Engineer: A histidine sits on a loop at the edge of a beta sheet in our target, a lipoprotein, and two helices of a 70-residue minibinder lie across that surface.

The target sequence is: MKLHALIFATLTGLALSACTTAPTVEHLDAGVLQEVHNLDVYPDTLNNKARLNKLHDKCVIEFTGQMGNGRVVEQWAFKGLTLFSAGSALFSPDGTSSAQKFDLYDENTQKNFLALRKNFAKEALEQCN

The starting binder is: PRALIRLLEALSKIEDPDLRKAVKIVEMIHEDDIRAVLADTSPDAEEKSRRLAEDMMFNLRNAAEAIAEQ

The predicted pose of the binder on its target:
Amino acid sequence: MKLHALIFATLTGLALSACTTAPTVEHLDAGVLQEVHNLDVYPDTLNNKARLNKLHDKCVIEFTGQMGNGRVVEQWAFKGLTLFSAGSALFSPDGTSSAQKFDLYDENTQKNFLALRKNFAKEALEQCN
Amino acid sequence: PRALIRLLEALSKIEDPDLRKAVKIVEMIHEDDIRAVLADTSPDAEEKSRRLAEDMMFNLRNAAEAIAEQ
């Protein structure tokens, strides 16, 4: 009785102050809205995945995959259909690496963004508006 | 912008090569916001600094997890 009342009151209190970001629970409060695997997107990679992350005022898609004998990591910061910033890093097994910021005015950058974005569910993307 | 400066200093001390690259891409993605917050003299500059630092830490944690899974 007493323990259930304390748990219920705690959850209700958090819900009443829910004007903040989602609770700290793994799925809702970790800020990861969705994770998808084996995407058919440019560039060609193996064992790839992408996470859709919710930040304070925008979202970030984090893409990772194997490219040749290295790894590529991309991040795409956006809100709605508007891309704010994007870039990639390629990590080689010998410890060398490269990083590149994508040109937002490059037509291929915008095309690749939209192709990546459409892999996420509409419900998840609605939290990025 | 005390929170953001403390984060940037901490990130500069990371020596692991893979984490260094994750830090580089996260700083690159947020570079315009970093510049704006460091130059901000408004009364809410420290709140903006704290929010950006939290966003960057979250991005970096997720990038590090993704790298470790590969």

Analyst: Every structure and outcome here comes from computational prediction of the interface, not from measurement. Each variant is compared with the template, the best design so far.

Engineer: In the binder's second helix, Lys21 rests against the target's Phe91 and hydrogen-bonds to its Ser97. What does Lys21Thr do?

Analyst: Computed binding goes up sharply, and this becomes the template. Thr21 keeps those contacts and adds the target's Ser98 and Ala99, while binder Asp18 also meets Phe91. A short, branched side chain probably fits this strand more closely than a flexible lysine.

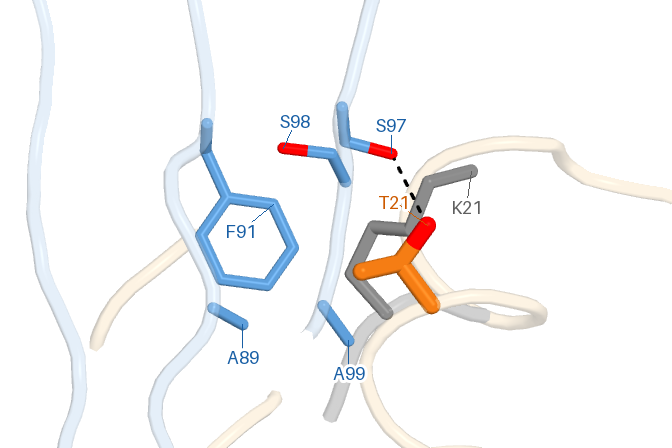
Lys21Thr, with the old side chain gray, the new one orange, and target residues including Phe91, Ser97 and Ala99 blue. Each close-up shows one of several predicted models, with close polar atoms joined by dashes; some don't hold up in repeat predictions, and the text doesn't count them.

Engineer: Glu54, in the binder's third helix, hydrogen-bonds to that loop histidine, the target's His56. How does Glu54His fare?

Analyst: It is predicted to be neutral, so the template stays. His54 only grazes His56 and nearby target residues, suggesting that the glutamate's bond is dispensable.

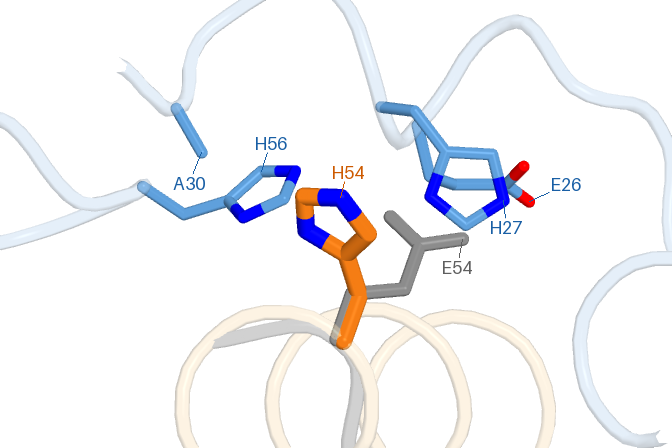
Glu54His beside target Glu26, His27, Ala30 and His56.

Engineer: Next door, binder Asp55 touches the target's Leu55 and hydrogen-bonds to both the backbone and side chain of His56. What about Asp55Tyr?

Analyst: That comes out far behind in the prediction. The binder shifts, and tyrosine bonds to the Leu55 backbone instead. It still touches His56, but the large ring apparently cannot reproduce aspartate's hydrogen bonding.

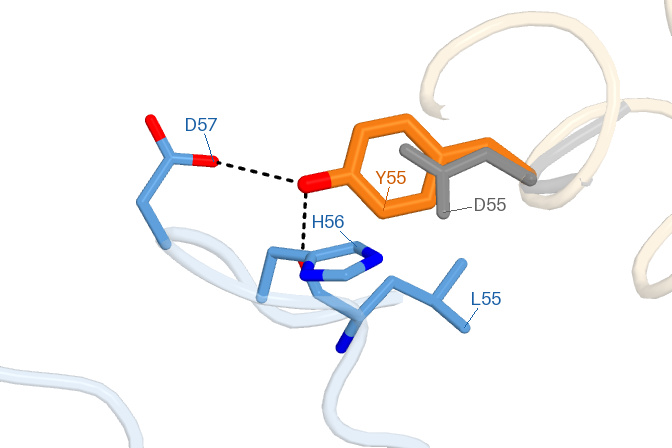
Asp55Tyr with target Leu55, His56 and Asp57.

Engineer: And a small polar residue against the same loop, Asp55Ser?

Analyst: Computed binding goes down. Serine stays against the target's Leu55 but loses His56, probably because its hydroxyl cannot reach far enough.

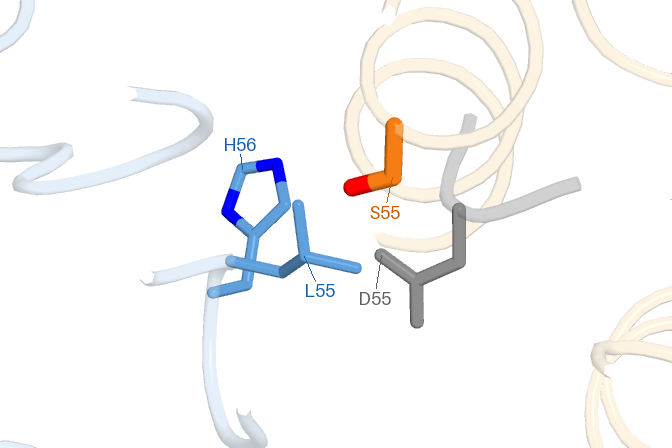
Asp55Ser with target Leu55 and His56.

Engineer: Suppose Asp55Val is paired with Pro17Ile, at a second-helix position that just brushes the target's Gly95 and Ser97.

Analyst: The pair is predicted to be strongly deleterious. Ile17 remains as peripheral as the proline, while Val55 keeps only the target's Leu55. Losing the bonds to His56 is the likelier cause, though this variant cannot separate the mutations.

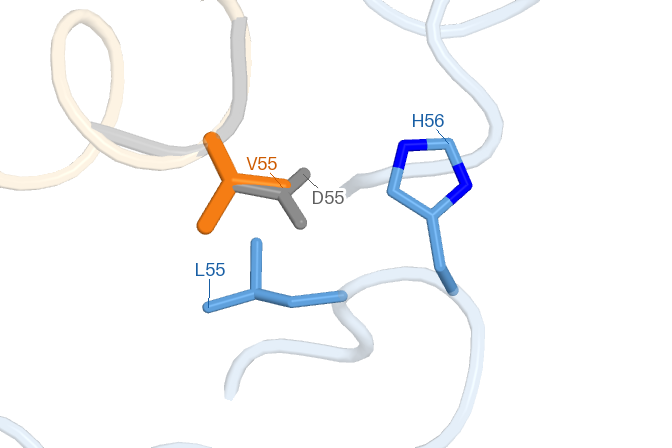
Asp55Val against target Leu55 and His56.

Engineer: How does Asp55Leu do alone, replacing the same partner of the target's His56?

Analyst: It falls far behind in the prediction. No reliable bound arrangement emerges, so there are no contacts to interpret, although a leucine side chain cannot supply aspartate's hydrogen bonds.

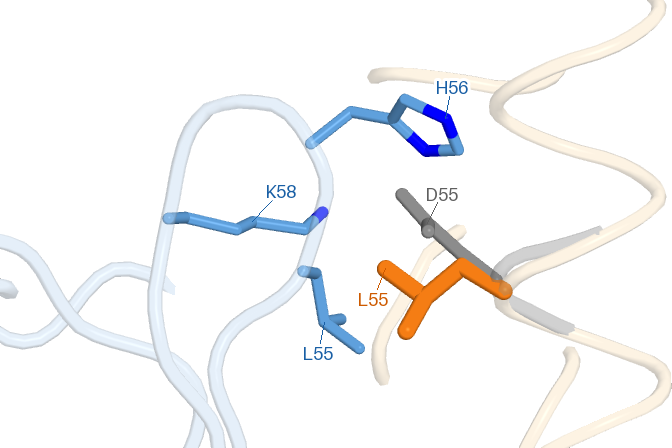
Asp55Leu laid onto the template's pose, near target Leu55, His56 and Lys58.

Engineer: In the binder's second helix, Val26 skims the target's Gln75, and His30 hydrogen-bonds to its Lys58. What happens with Val26Asp plus His30Asp?

Analyst: Together they lower computed binding. Asp30 forms a salt bridge with Lys58 and Asp26 still hardly reaches Gln75, but the binder moves, and its Thr21 loses the target's Ser98 and Ala99. That displacement may outweigh the new charge pair, though the effect of either mutation alone is unknown.

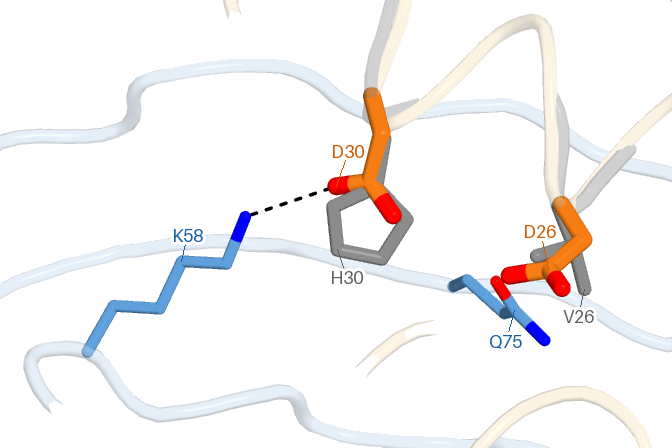
His30Asp and Val26Asp with target Lys58 and Gln75.

Engineer: Back at the binder aspartate that bonds to the target's His56, what does Asp55His give?

Analyst: A large drop in computed binding. Histidine bonds to the His56 side chain but not to its backbone. Every replacement so far with an interpretable pose lacks that backbone bond, which suggests it is central to aspartate's advantage.

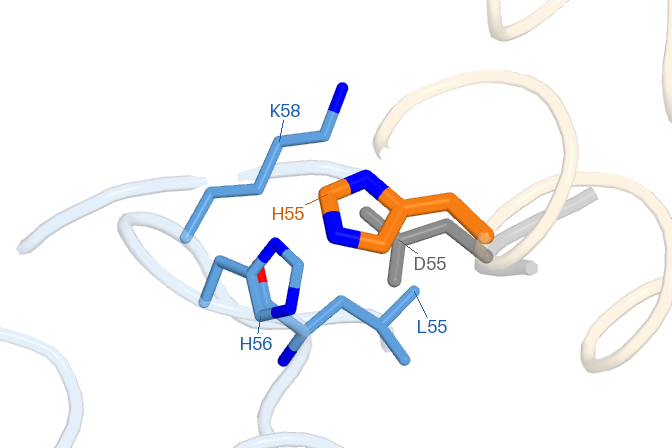
Asp55His beside target Leu55, His56 and Lys58.

Engineer: One turn along, binder Asn59 has a backbone hydrogen bond with the target's Gln75. How about Asn59Leu?

Analyst: It comes out level in the prediction and is not kept. Leucine lies against the target's Leu55 and Val60, but the Gln75 bond goes, as does binder Asn62's bond to target Arg51. The gains and losses may cancel.

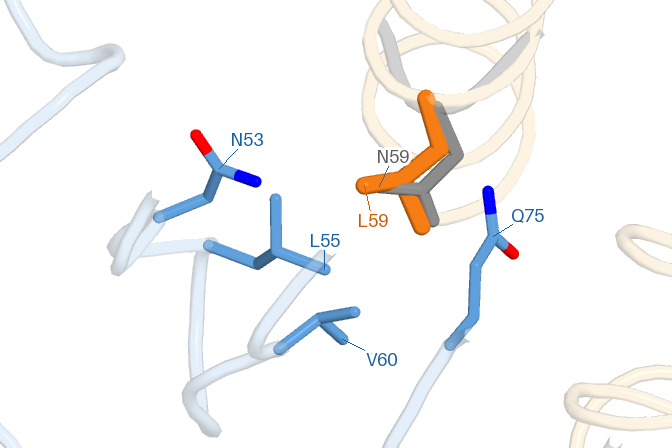
Asn59Leu among target Asn53, Leu55, Val60 and Gln75.

Engineer: Binder Lys24, in the second helix, leans on the target's Ala99. What if Lys24Tyr is combined with Asp55Ile at the histidine loop?

Analyst: Computed binding goes down steeply. Tyr24 still meets Ala99, but Ile55 holds only the target's Leu55, and the binder is displaced. This resembles the other Asp55 replacements, so the tyrosine's own effect is unknown.

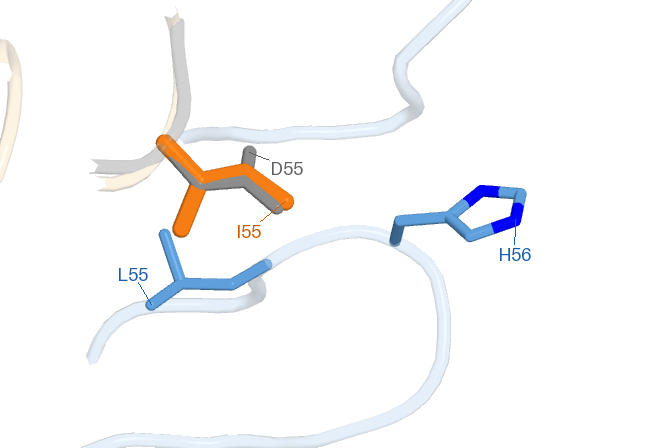
Asp55Ile next to target Leu55 and His56.

Engineer: Met28, also in the binder's second helix, lies against the target's Gln100 and Lys101. What does Met28Ile do?

Analyst: It comes out ahead in the prediction and joins Thr21 in the template. Ile28 touches Lys101, and some contacts elsewhere disappear, so the contacts do not explain the gain. A less flexible side chain may cost less to hold in place.

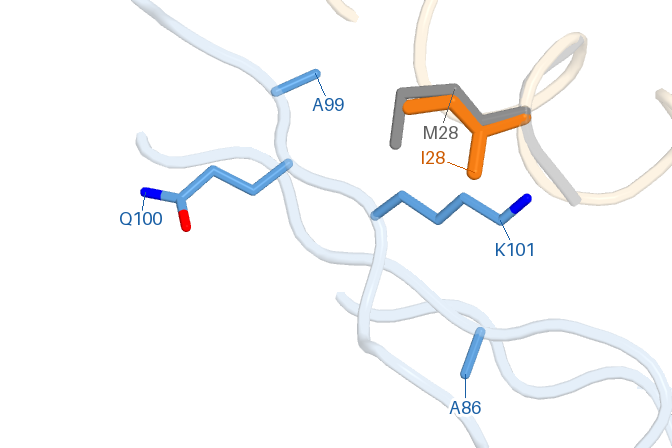
Met28Ile with target Ala86, Ala99, Gln100 and Lys101.

Engineer: Binder Ile25 sits over the target's Gly87 and Ser88, while Asn62 on the third helix now only grazes target Arg51, Asn53 and Glu62. What about Ile25Leu with Asn62Gln?

Analyst: The pair is predicted to be beneficial, and both enter the template. Leu25 extends its contacts across the target's sheet to Val73, Gln75 and Ala89, and Gln62 hydrogen-bonds to Arg51. Leucine's shape, glutamine's longer reach or both could be responsible.

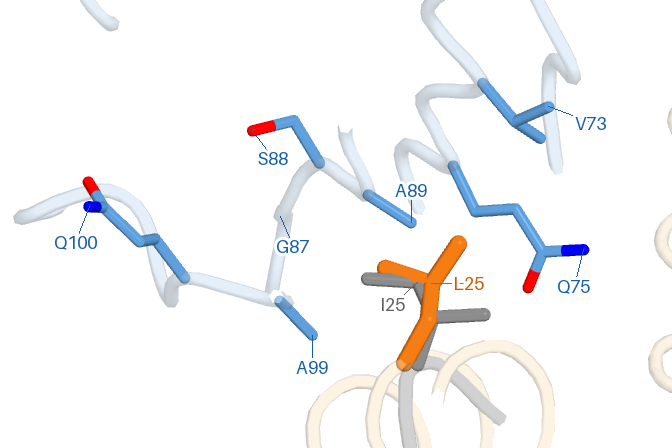
Ile25Leu over target residues including Val73, Gln75, Gly87, Ser88 and Ala89.

Engineer: Glu31, in the binder's second helix, forms a salt bridge with the target's Lys101. How does Glu31Trp compare?

Analyst: Computed binding is essentially unchanged, and glutamate stays. Tryptophan finds no lasting contact with the target, so the salt bridge seems to contribute little.

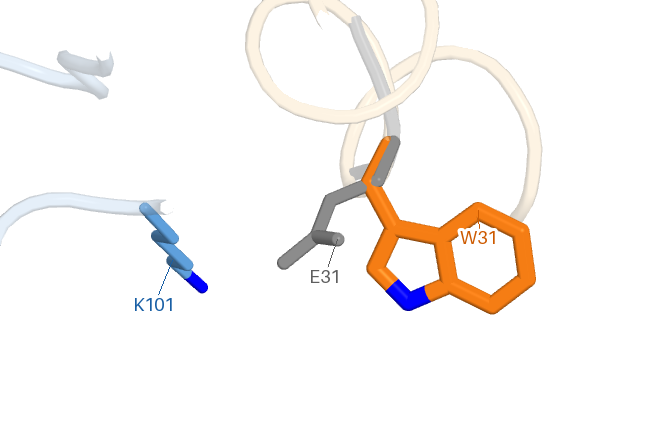
Glu31Trp near target Lys101.

Engineer: In this template, binder Asn59 touches the target's Leu55 and Gln75 and retains its backbone bond with Gln75. What does Asn59Thr do?

Analyst: It comes out neither ahead nor behind in the prediction, so asparagine remains. Threonine keeps the Gln75 bond and rests against the target's Leu55 and Val60. Being similarly small and polar, it probably fills much the same role.

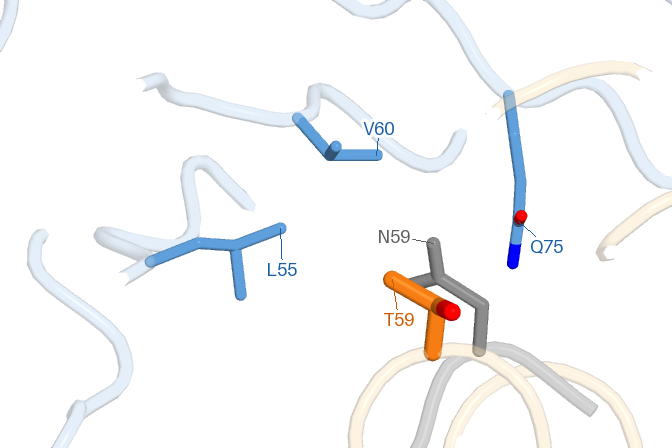
Asn59Thr beside target Leu55, Val60 and Gln75.

Engineer: Phe58, in the binder's third helix, covers the target's Gly31, Asn53 and Leu55. And Phe58Trp?

Analyst: The prediction is a tie, leaving the template as it is. Tryptophan touches the same residues, so this patch appears to accept a larger ring without rewarding it.

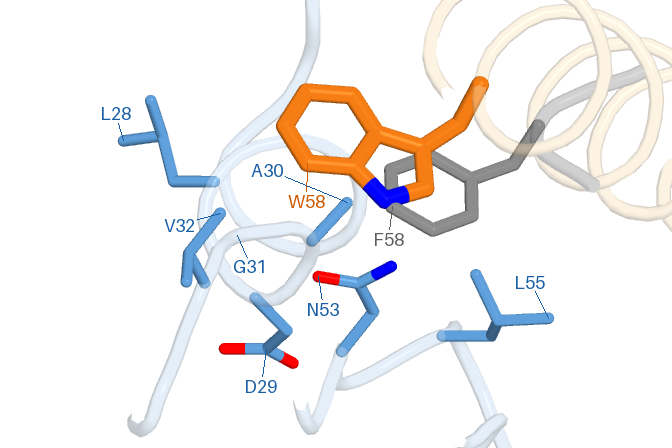
Phe58Trp with target residues including Gly31, Asn53 and Leu55.

Engineer: On that same helix, Arg61 has no consistent partner on the target. What does Arg61Leu change?

Analyst: It is predicted to be neutral and is not carried forward. Leucine reaches the target's Leu11, outside the main site, in a contact that apparently adds little.

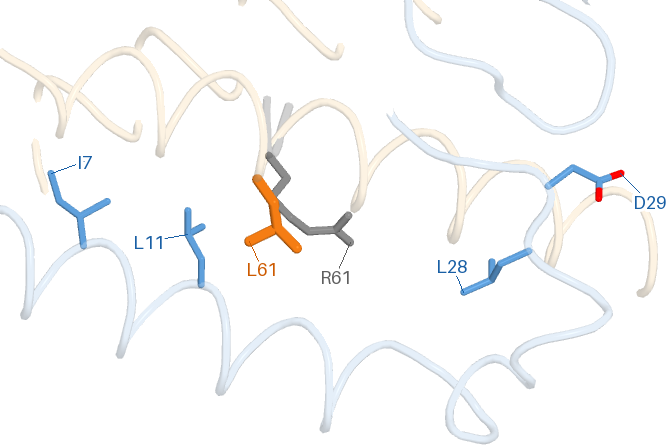
Arg61Leu with target Ile7, Leu11, Leu28 and Asp29.

Engineer: Returning to binder Asn59, which lies against the target's Leu55 and bonds with its Gln75, what about Asn59His?

Analyst: That variant lands far behind in the prediction. Histidine meets Leu55 and Val60 on the target but loses Gln75, and binder Gln62 switches its bond from target Arg51 to Asn53. Leucine gives up similar bonds without penalty, so the contacts alone do not explain this, and the rigid, polar ring may simply fit poorly.

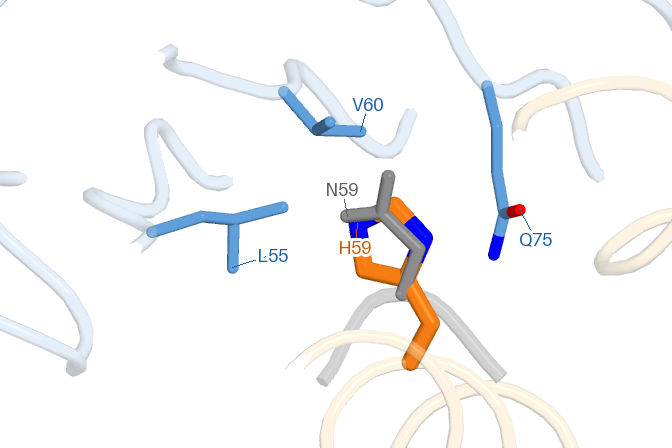
Asn59His with target Leu55, Val60 and Gln75.

Engineer: Which design is best overall?

Analyst: The one carrying Lys21Thr, Ile25Leu, Met28Ile and Asn62Gln. It comes out far ahead of the start in the prediction, with a confidently modelled interface.

Its sequence is: PRALIRLLEALSKIEDPDLRTAVKLVEIIHEDDIRAVLADTSPDAEEKSRRLAEDMMFNLRQAAEAIAEQ

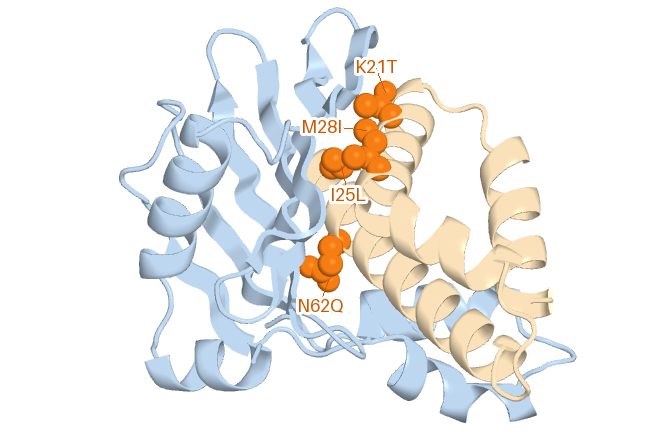
The whole complex, with the target pale blue, the binder pale orange and the side chains that differ from the start as orange spheres.

Engineer: So what does this target want from a binder?

Analyst: Above all, the predictions favor aspartate at binder position 55, bonded to the backbone and side chain of the target's His56. Along the second helix, they favor a compact threonine at 21 beside target Phe91 and Ser97, and a branched, nonpolar isoleucine at 28 against target Lys101. Leucine at 25, spread over the sheet, and glutamine at 62, reaching target Arg51, are favored as a pair. Either phenylalanine or tryptophan serves at 58, position 59 accepts asparagine, threonine or leucine, and positions 31, 54 and 61 tolerate the mutations tried. The predictions disfavor replacing Asp55, putting histidine at 59, and introducing aspartates at 26 and 30 together.